# Side-chain changes in a minibinder against a Methanomassiliicoccales nucleotidyltransferase domain

The target was the polymerase beta nucleotidyltransferase domain-containing protein from Methanomassiliicoccales.

Target sequence: MALAIRSNENVSRLADAVLPLVSKYHIEKVWLFGSRARGTEHESSDFDVCILPSEQFSFSDYYYFEKELSEILNSEVHVMTRGALESEHDQFYNNVVRDEVLVYG

Starting binder sequence: MSEKELEFYKYRKFEKSLIKAKRIIRKELIASGNKAEYSEEELEKIANKAYEAMKKEVEDLVTEEELEWIRKKALREAKRMAQ

Folding the sequences together gives this model.
């Protein structure tokens, strides 16, 4: 498990990008999912990111975290919270859990 | 209401609106036949219905810039769920 994760450049790119942001924006955990987690992405593919925020997490934190992360990665970033993901255990949920890689926390 | 309480309220309203938006998108995708591919125009129409529901919940709480960000988030959710 861990060995396969370390070979994915998208995982290390995201981990490096979020590290200076997680305390600033009150984030406890970050996962990568989607095509970049699977290694099936195109160069222009978005980063699909799930976060577990802390109790201090605000709407402003959400908005500016996504915006700043996108600037650092020079890519479109789509952030979803763990609460929103867990709200419905549908096929999308199953796909995320199947593919997700913990990158911080 | 304190500033912290207001930010928490705004976040919760946004999260609830996003969950509602996902439900609307699913209903629209089912109604259109769960196609293997959707045109950009079809996805924009579906996303707009979800966005309008989100807007009703949060428009008094967010700036115009934040509302545009929310509109884009609804479109991203529609594209994501249509795959």
């Amino acid at each position: 498990m861990a060995l396969a994760i370390r070979s994915n450049e998208n995982v290390s790119r995201l981990a490096d990008a979020v590290l200076p942001l997680v305390s600033k924006y009150h984030i406890e955990k970050v996962w990568l999912f989607g095509s970049r987690a699977r290694g099936t992405e195109h160069e222009s593919s978005d980063f699909d990111v799930c976060i577990l925020p802390s109790e201090q997490f605000s709407f402003s934190d959400y908005y500016y975290f996504e915006k700043e992360l996108s600037e650092i990665l020079n890519s479109e970033v789509h952030v979803m919270t763990r609460g929103a993901l867990e709200s419905e255990h549908d096929q999308f949920y199953n796909n995320v859990v199947r593919d997700e890689v913990l990158v911080y926390g | 209401m304190s500033e912290k309480e207001l930010e928490f309220y705004k976040y919760r309203k946004f999260e609830k609106s996003l969950i509602k938006a996902k439900r609307i998108i699913r209903k629209e995708l089912i109604a259109s036949g769960n196609k293997a591919e959707y045109s950009e125009e079809e996805l924009e129409k579906i996303a707009n219905k979800a966005y309008e529901a989100m807007k009703k919940e949060v428009e008094d709480l967010v700036t115009e810039e934040e509302l545009e960000w929310i509109r884009k988030k609804a479109l991203r959710e529609a594209k994501r769920m249509a795959q």

All structures and effects on binding were computed rather than measured, and are best read as plausible estimates.

## Step 1: E77->D and R80->K

In binder helix 3, E77 grazed target M80, while R80 formed a salt bridge with target D48 and lay against F92. Shortening both while keeping their charges gave a predicted gain, and this variant became the template, the design on which further changes were made. D77 and K80 kept the same partners. The benefit may have come from new contacts elsewhere: binder R23, R76 and M81 met target E88, D46 and F92, respectively.

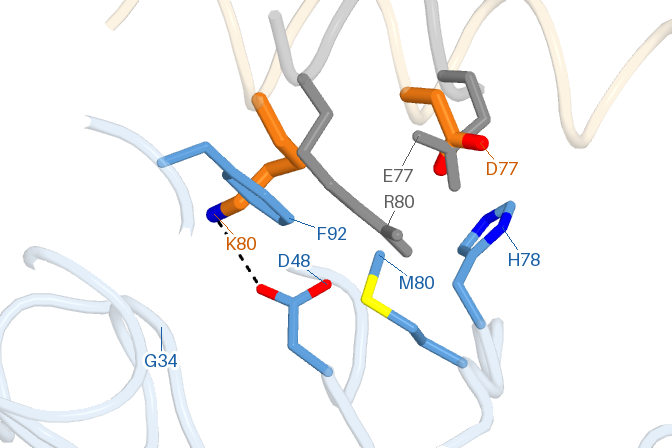
R80->K and E77->D (old side chains gray, new ones orange), with target D48, H78, M80 and F92 in blue. Only one of the repeated predictions is pictured each time, with dashes for its possible hydrogen bonds; the description keeps to bonds found in a majority of the models.

## Step 2: F14->D and R26->I

In helix 1, binder F14 rested on target F59 and Y62, and R26 paired with target E88. Replacing them caused a large predicted loss, and the template was kept. The variant could not be placed reliably on the target. Putting a carboxylate against two aromatic rings was probably costly, although removal of the salt bridge may have contributed.

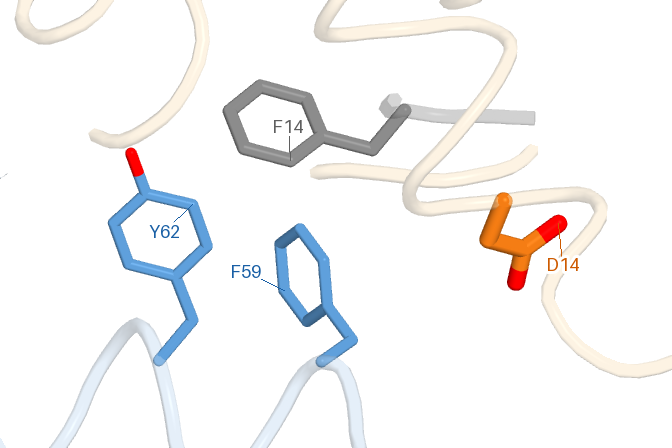
F14->D beside target F59 and Y62, with the variant laid onto the template's pose.

## Step 3: K22->Y and R76->E

Binder K22, in helix 1, hydrogen-bonded to the backbone of target A84; R76, in helix 3, paired with target D46 and touched H78. The modelled interaction stayed about the same, and neither change was retained. Y22 reached target M80, while E76 kept the H78 contact but brought its negative charge near D46. The new packing may have offset that repulsion.

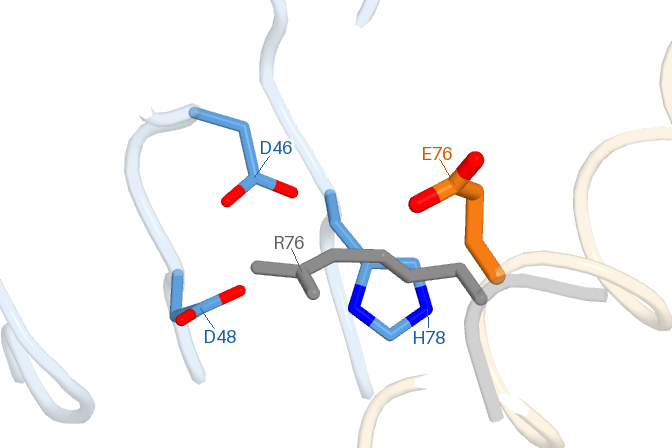
R76->E with target D46, D48 and H78.

## Step 4: Q83->A

The binder's C-terminal Q83 only brushed target N95. Trimming it to alanine made no appreciable predicted difference, so the template stood. A83 had no consistent partner, suggesting that this end of the chain contributed little.

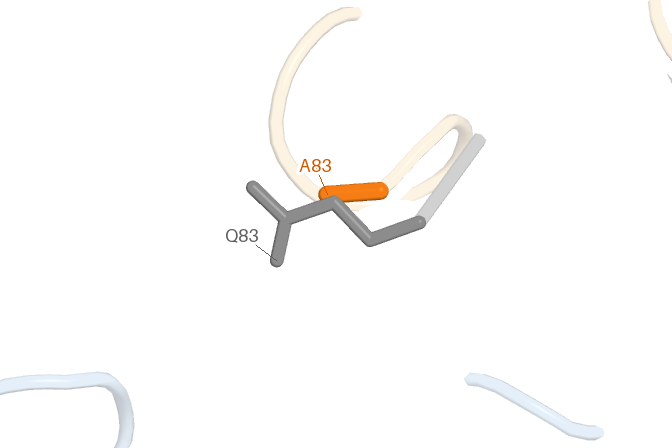
Q83->A, with no target residue near enough to be drawn.

## Step 5: K73->F and M81->W

In helix 3, binder K73 lay on target Y62, formed a salt bridge with target E66 and hydrogen-bonded to the V79 backbone. Binder M81 touched target F92. The modelled interface deteriorated sharply, and both changes were discarded. F73 met target Y62 and H78, and W81 met M80 and F92. This packing probably could not replace the polar bonds of the lysine, though the bulk of tryptophan may also have mattered.

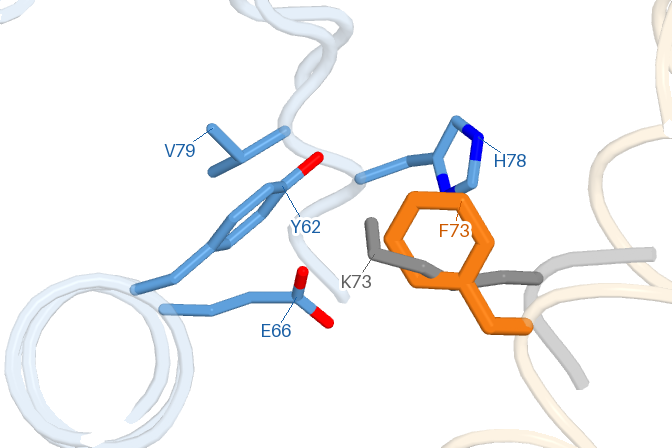
K73->F among target Y62, E66, H78 and V79.

## Step 6: K22->A and R76->N

These changes replaced binder K22, bonded to the target A84 backbone, and R76, which engaged target D46 and H78. The modelled interaction got weaker, leaving the template in place. A22 only skimmed target A84 and S87, and N76 retained just H78. Two polar links had gone, apparently without compensating packing like that in step 3.

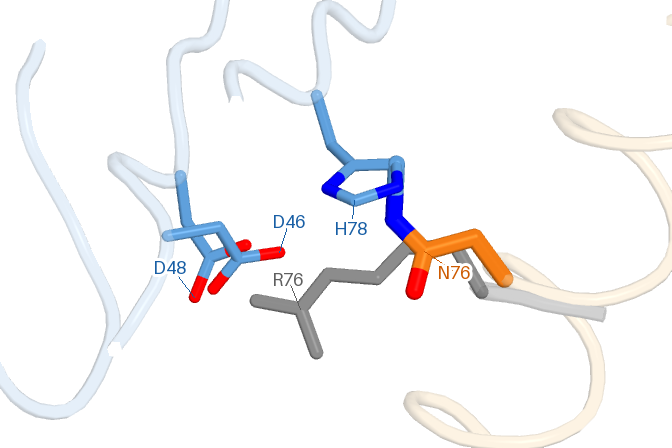
R76->N near target D46, D48 and H78.

## Step 7: E15->M and R76->Y

Binder E15, in helix 1, had no stable partner, while R76 still contacted target D46 and H78. The modelled interface improved, and both changes entered the template. M15 settled against target T81; Y76 lay on H78 and hydrogen-bonded to D48. Added nonpolar contact and a ring bearing a hydrogen-bond donor plausibly outweighed the lost D46 salt bridge, but the two contributions could not be separated.

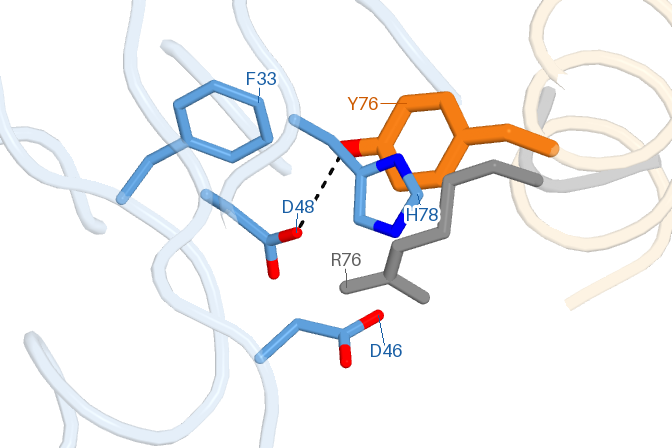
R76->Y with target F33, D46, D48 and H78.

## Step 8: M15->Q and W69->F

Binder M15 touched target T81, and W69, in helix 3, spanned target F59, Y62, Y63 and E66, hydrogen-bonding to the last. The result was a predicted loss, and neither change was kept. Q15 hydrogen-bonded to T81, while F69 retained the packing partners but had no donor for target E66. The missing bond, the smaller ring or the greater polarity at position 15 could have been responsible.

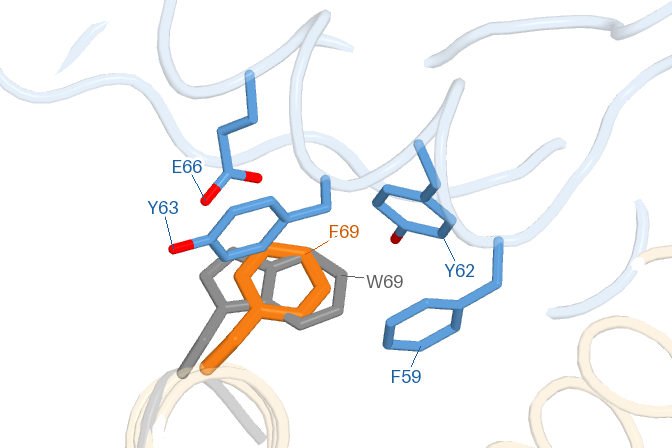
W69->F against target F59, Y62, Y63 and E66.

## Step 9: Y11->R and W69->Y

Binder Y11, in helix 1, lay along target F57, S58 and F59, and W69 covered the adjoining aromatic patch. A large predicted loss followed, so the template remained. Y69 preserved the bond to target E66, but R11 left F59, bonding to the target E55 backbone and lying along Q56 to S58. The binder shifted, and its E7 and K10 lost target S60 and F59. Displacement of helix 1 was a likely contributor.

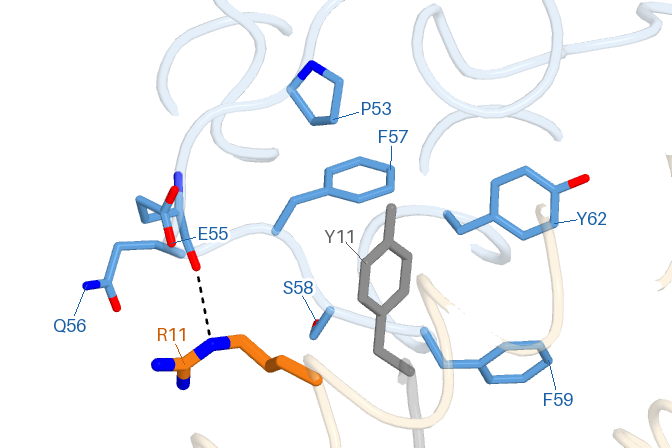
Y11->R alongside target E55, Q56, F57, S58 and F59.

## Step 10: W69->I and Y76->D

Two rings in binder helix 3 were replaced: W69, on the target's aromatic patch, and Y76, on target D48 and H78. The modelled interaction became much weaker, and the pair was dropped. No trustworthy binding arrangement emerged. Isoleucine lacked the indole's broad face and donor, and aspartate probably faced an acidic surface, although a variant with glutamate there had been tolerated in step 3.

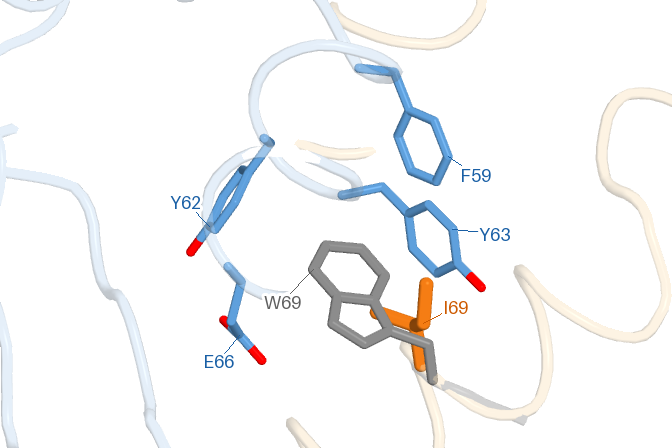
W69->I with target F59, Y62, Y63 and E66, the variant superposed on the template's pose.

## Step 11: F14->P and K22->R

Binder F14 sat on target F59 and Y62, while K22 now made only glancing contact around target A84 and F92. The modelled interface deteriorated greatly, and neither change was adopted. In a shifted pose, P14 kept only F59 and R22 leaned on F92. Proline removed an aromatic ring and, lacking a backbone NH, probably distorted helix 1.

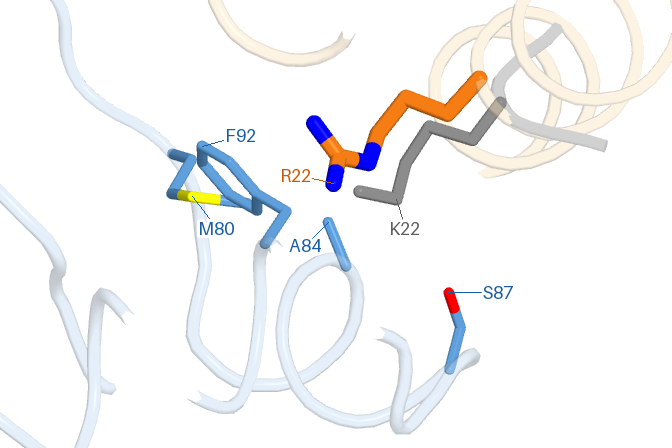
K22->R near target M80, A84, S87 and F92.

## Step 12: E7->F and K10->R

Early in binder helix 1, E7 hydrogen-bonded to the side chain and backbone of target S60, and K10 rested on target F59. The predicted loss was large, and the template was unchanged. F7 lay instead on target E55 and Q56, R10 found no lasting partner, and binder Y11 lost target S58 and F59. This end of the helix appeared to have been drawn out of position.

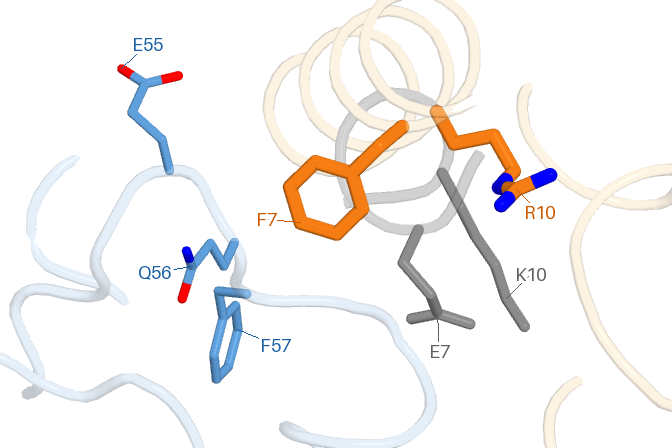
E7->F and K10->R with target E55, Q56 and F57, the old binder laid onto the new pose.

## Step 13: M15->V and R26->Y

Binder M15 contacted target T81, and R26 formed salt bridges with the target loop residues E88 and D90. With both replaced, the modelled interaction weakened, and the variant was set aside. V15 made no steady contact, and Y26 merely rested on D90. Valine was presumably too short, while tyrosine offered the acidic loop no complementary charge.

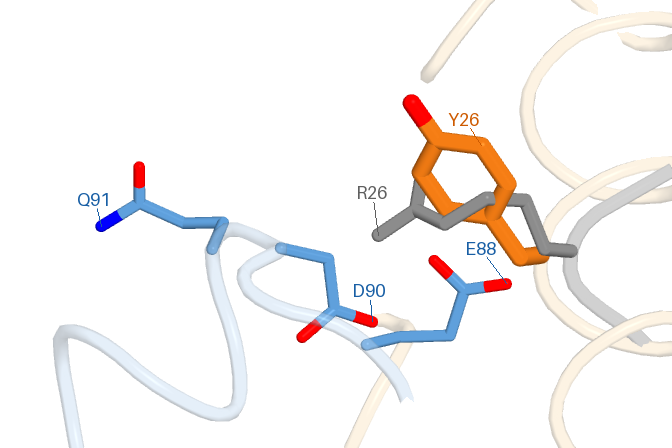
R26->Y beside target E88, D90 and Q91.

## Step 14: K10->Y and R26->A

Binder K10 flanked target F59, and R26 paired with target E88 and D90. These changes produced a large predicted loss and were not carried forward. Y10 had no stable partner, A26 touched both acids without salt bridges, and binder E7 and Y11 lost target S60 and S58. Disturbing both ends of the helix 1 contact surface may explain the size of the effect.

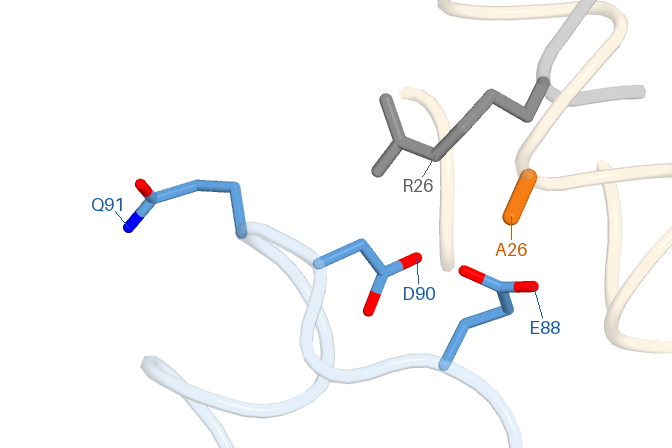
R26->A facing target E88, D90 and Q91.

## Step 15: D77->V

Binder D77, in helix 3, had no persistent target contact. Valine there strengthened the modelled interaction and joined the template. V77 packed against target M80, as binder Y76 now did too, and binder F8 and M15 gained target S58 and A84. A small hydrophobic side chain probably suited the methionine better than a carboxylate did.

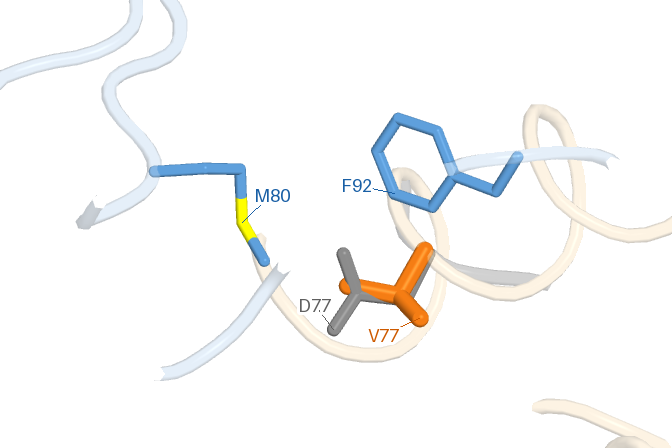
D77->V with target M80 and F92.

## Step 16: E7->K

This change reversed the charge of binder E7, the hydrogen-bond partner of target S60. Predicted binding was essentially unchanged, and the template kept E7. K7 had no regular partner, and binder F8 and Y11 lost some packing, so the contacts did not explain the tolerance. It suggested that losing the S60 bonds was not enough to account for the earlier large losses.

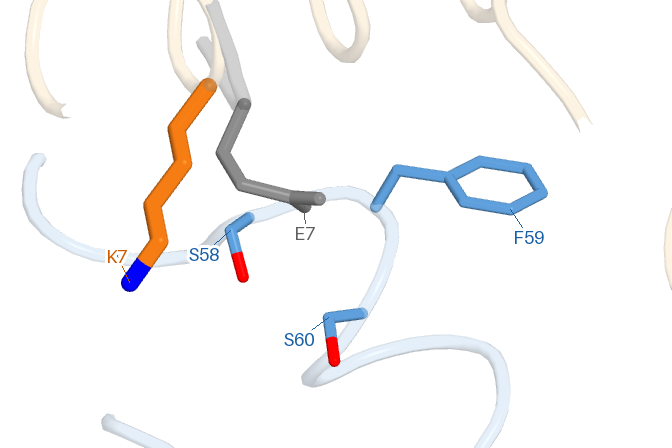
E7->K near target S58, F59 and S60.

## The best design and what the predictions favored

The best design came from step 15 and carried E15->M, R76->Y, E77->V (by way of D) and R80->K. It showed a large predicted gain over the start, with a confidently modelled interface.

Final binder sequence: MSEKELEFYKYRKFMKSLIKAKRIIRKELIASGNKAEYSEEELEKIANKAYEAMKKEVEDLVTEEELEWIRKKALYVAKKMAQ

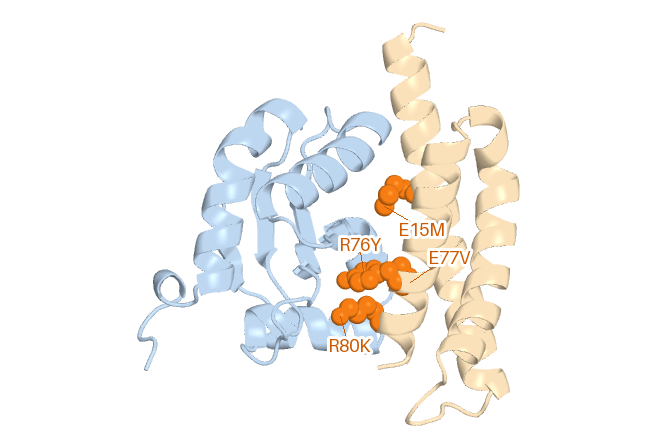
The final complex, with the target pale blue, the binder pale orange and side chains that differ from the start as orange spheres.

The predictions favored an aromatic core of binder Y11, F14 and W69 around target F59 and Y62, flanked by binder K10, V62, E66 and I70. Binder W69 and K73 supplied polar bonds to target E66. Near target M80 and T81, nonpolar side chains were preferred: valine at binder position 77, the only gain traced to a single change, and the longer methionine at 15. The target's acidic sites were best served by binder Y76 and K80 at D48, and by binder R26 at E88. Binder positions 7 and 83 tolerated lysine and alanine, respectively.

The predictions disfavored charge or proline in place of the core aromatics, smaller residues at binder position 69, bulkier ones at 10, short or polar ones at 15, and removal of the positive charge at 26 or 73. Each of these cautions was inferred from paired changes.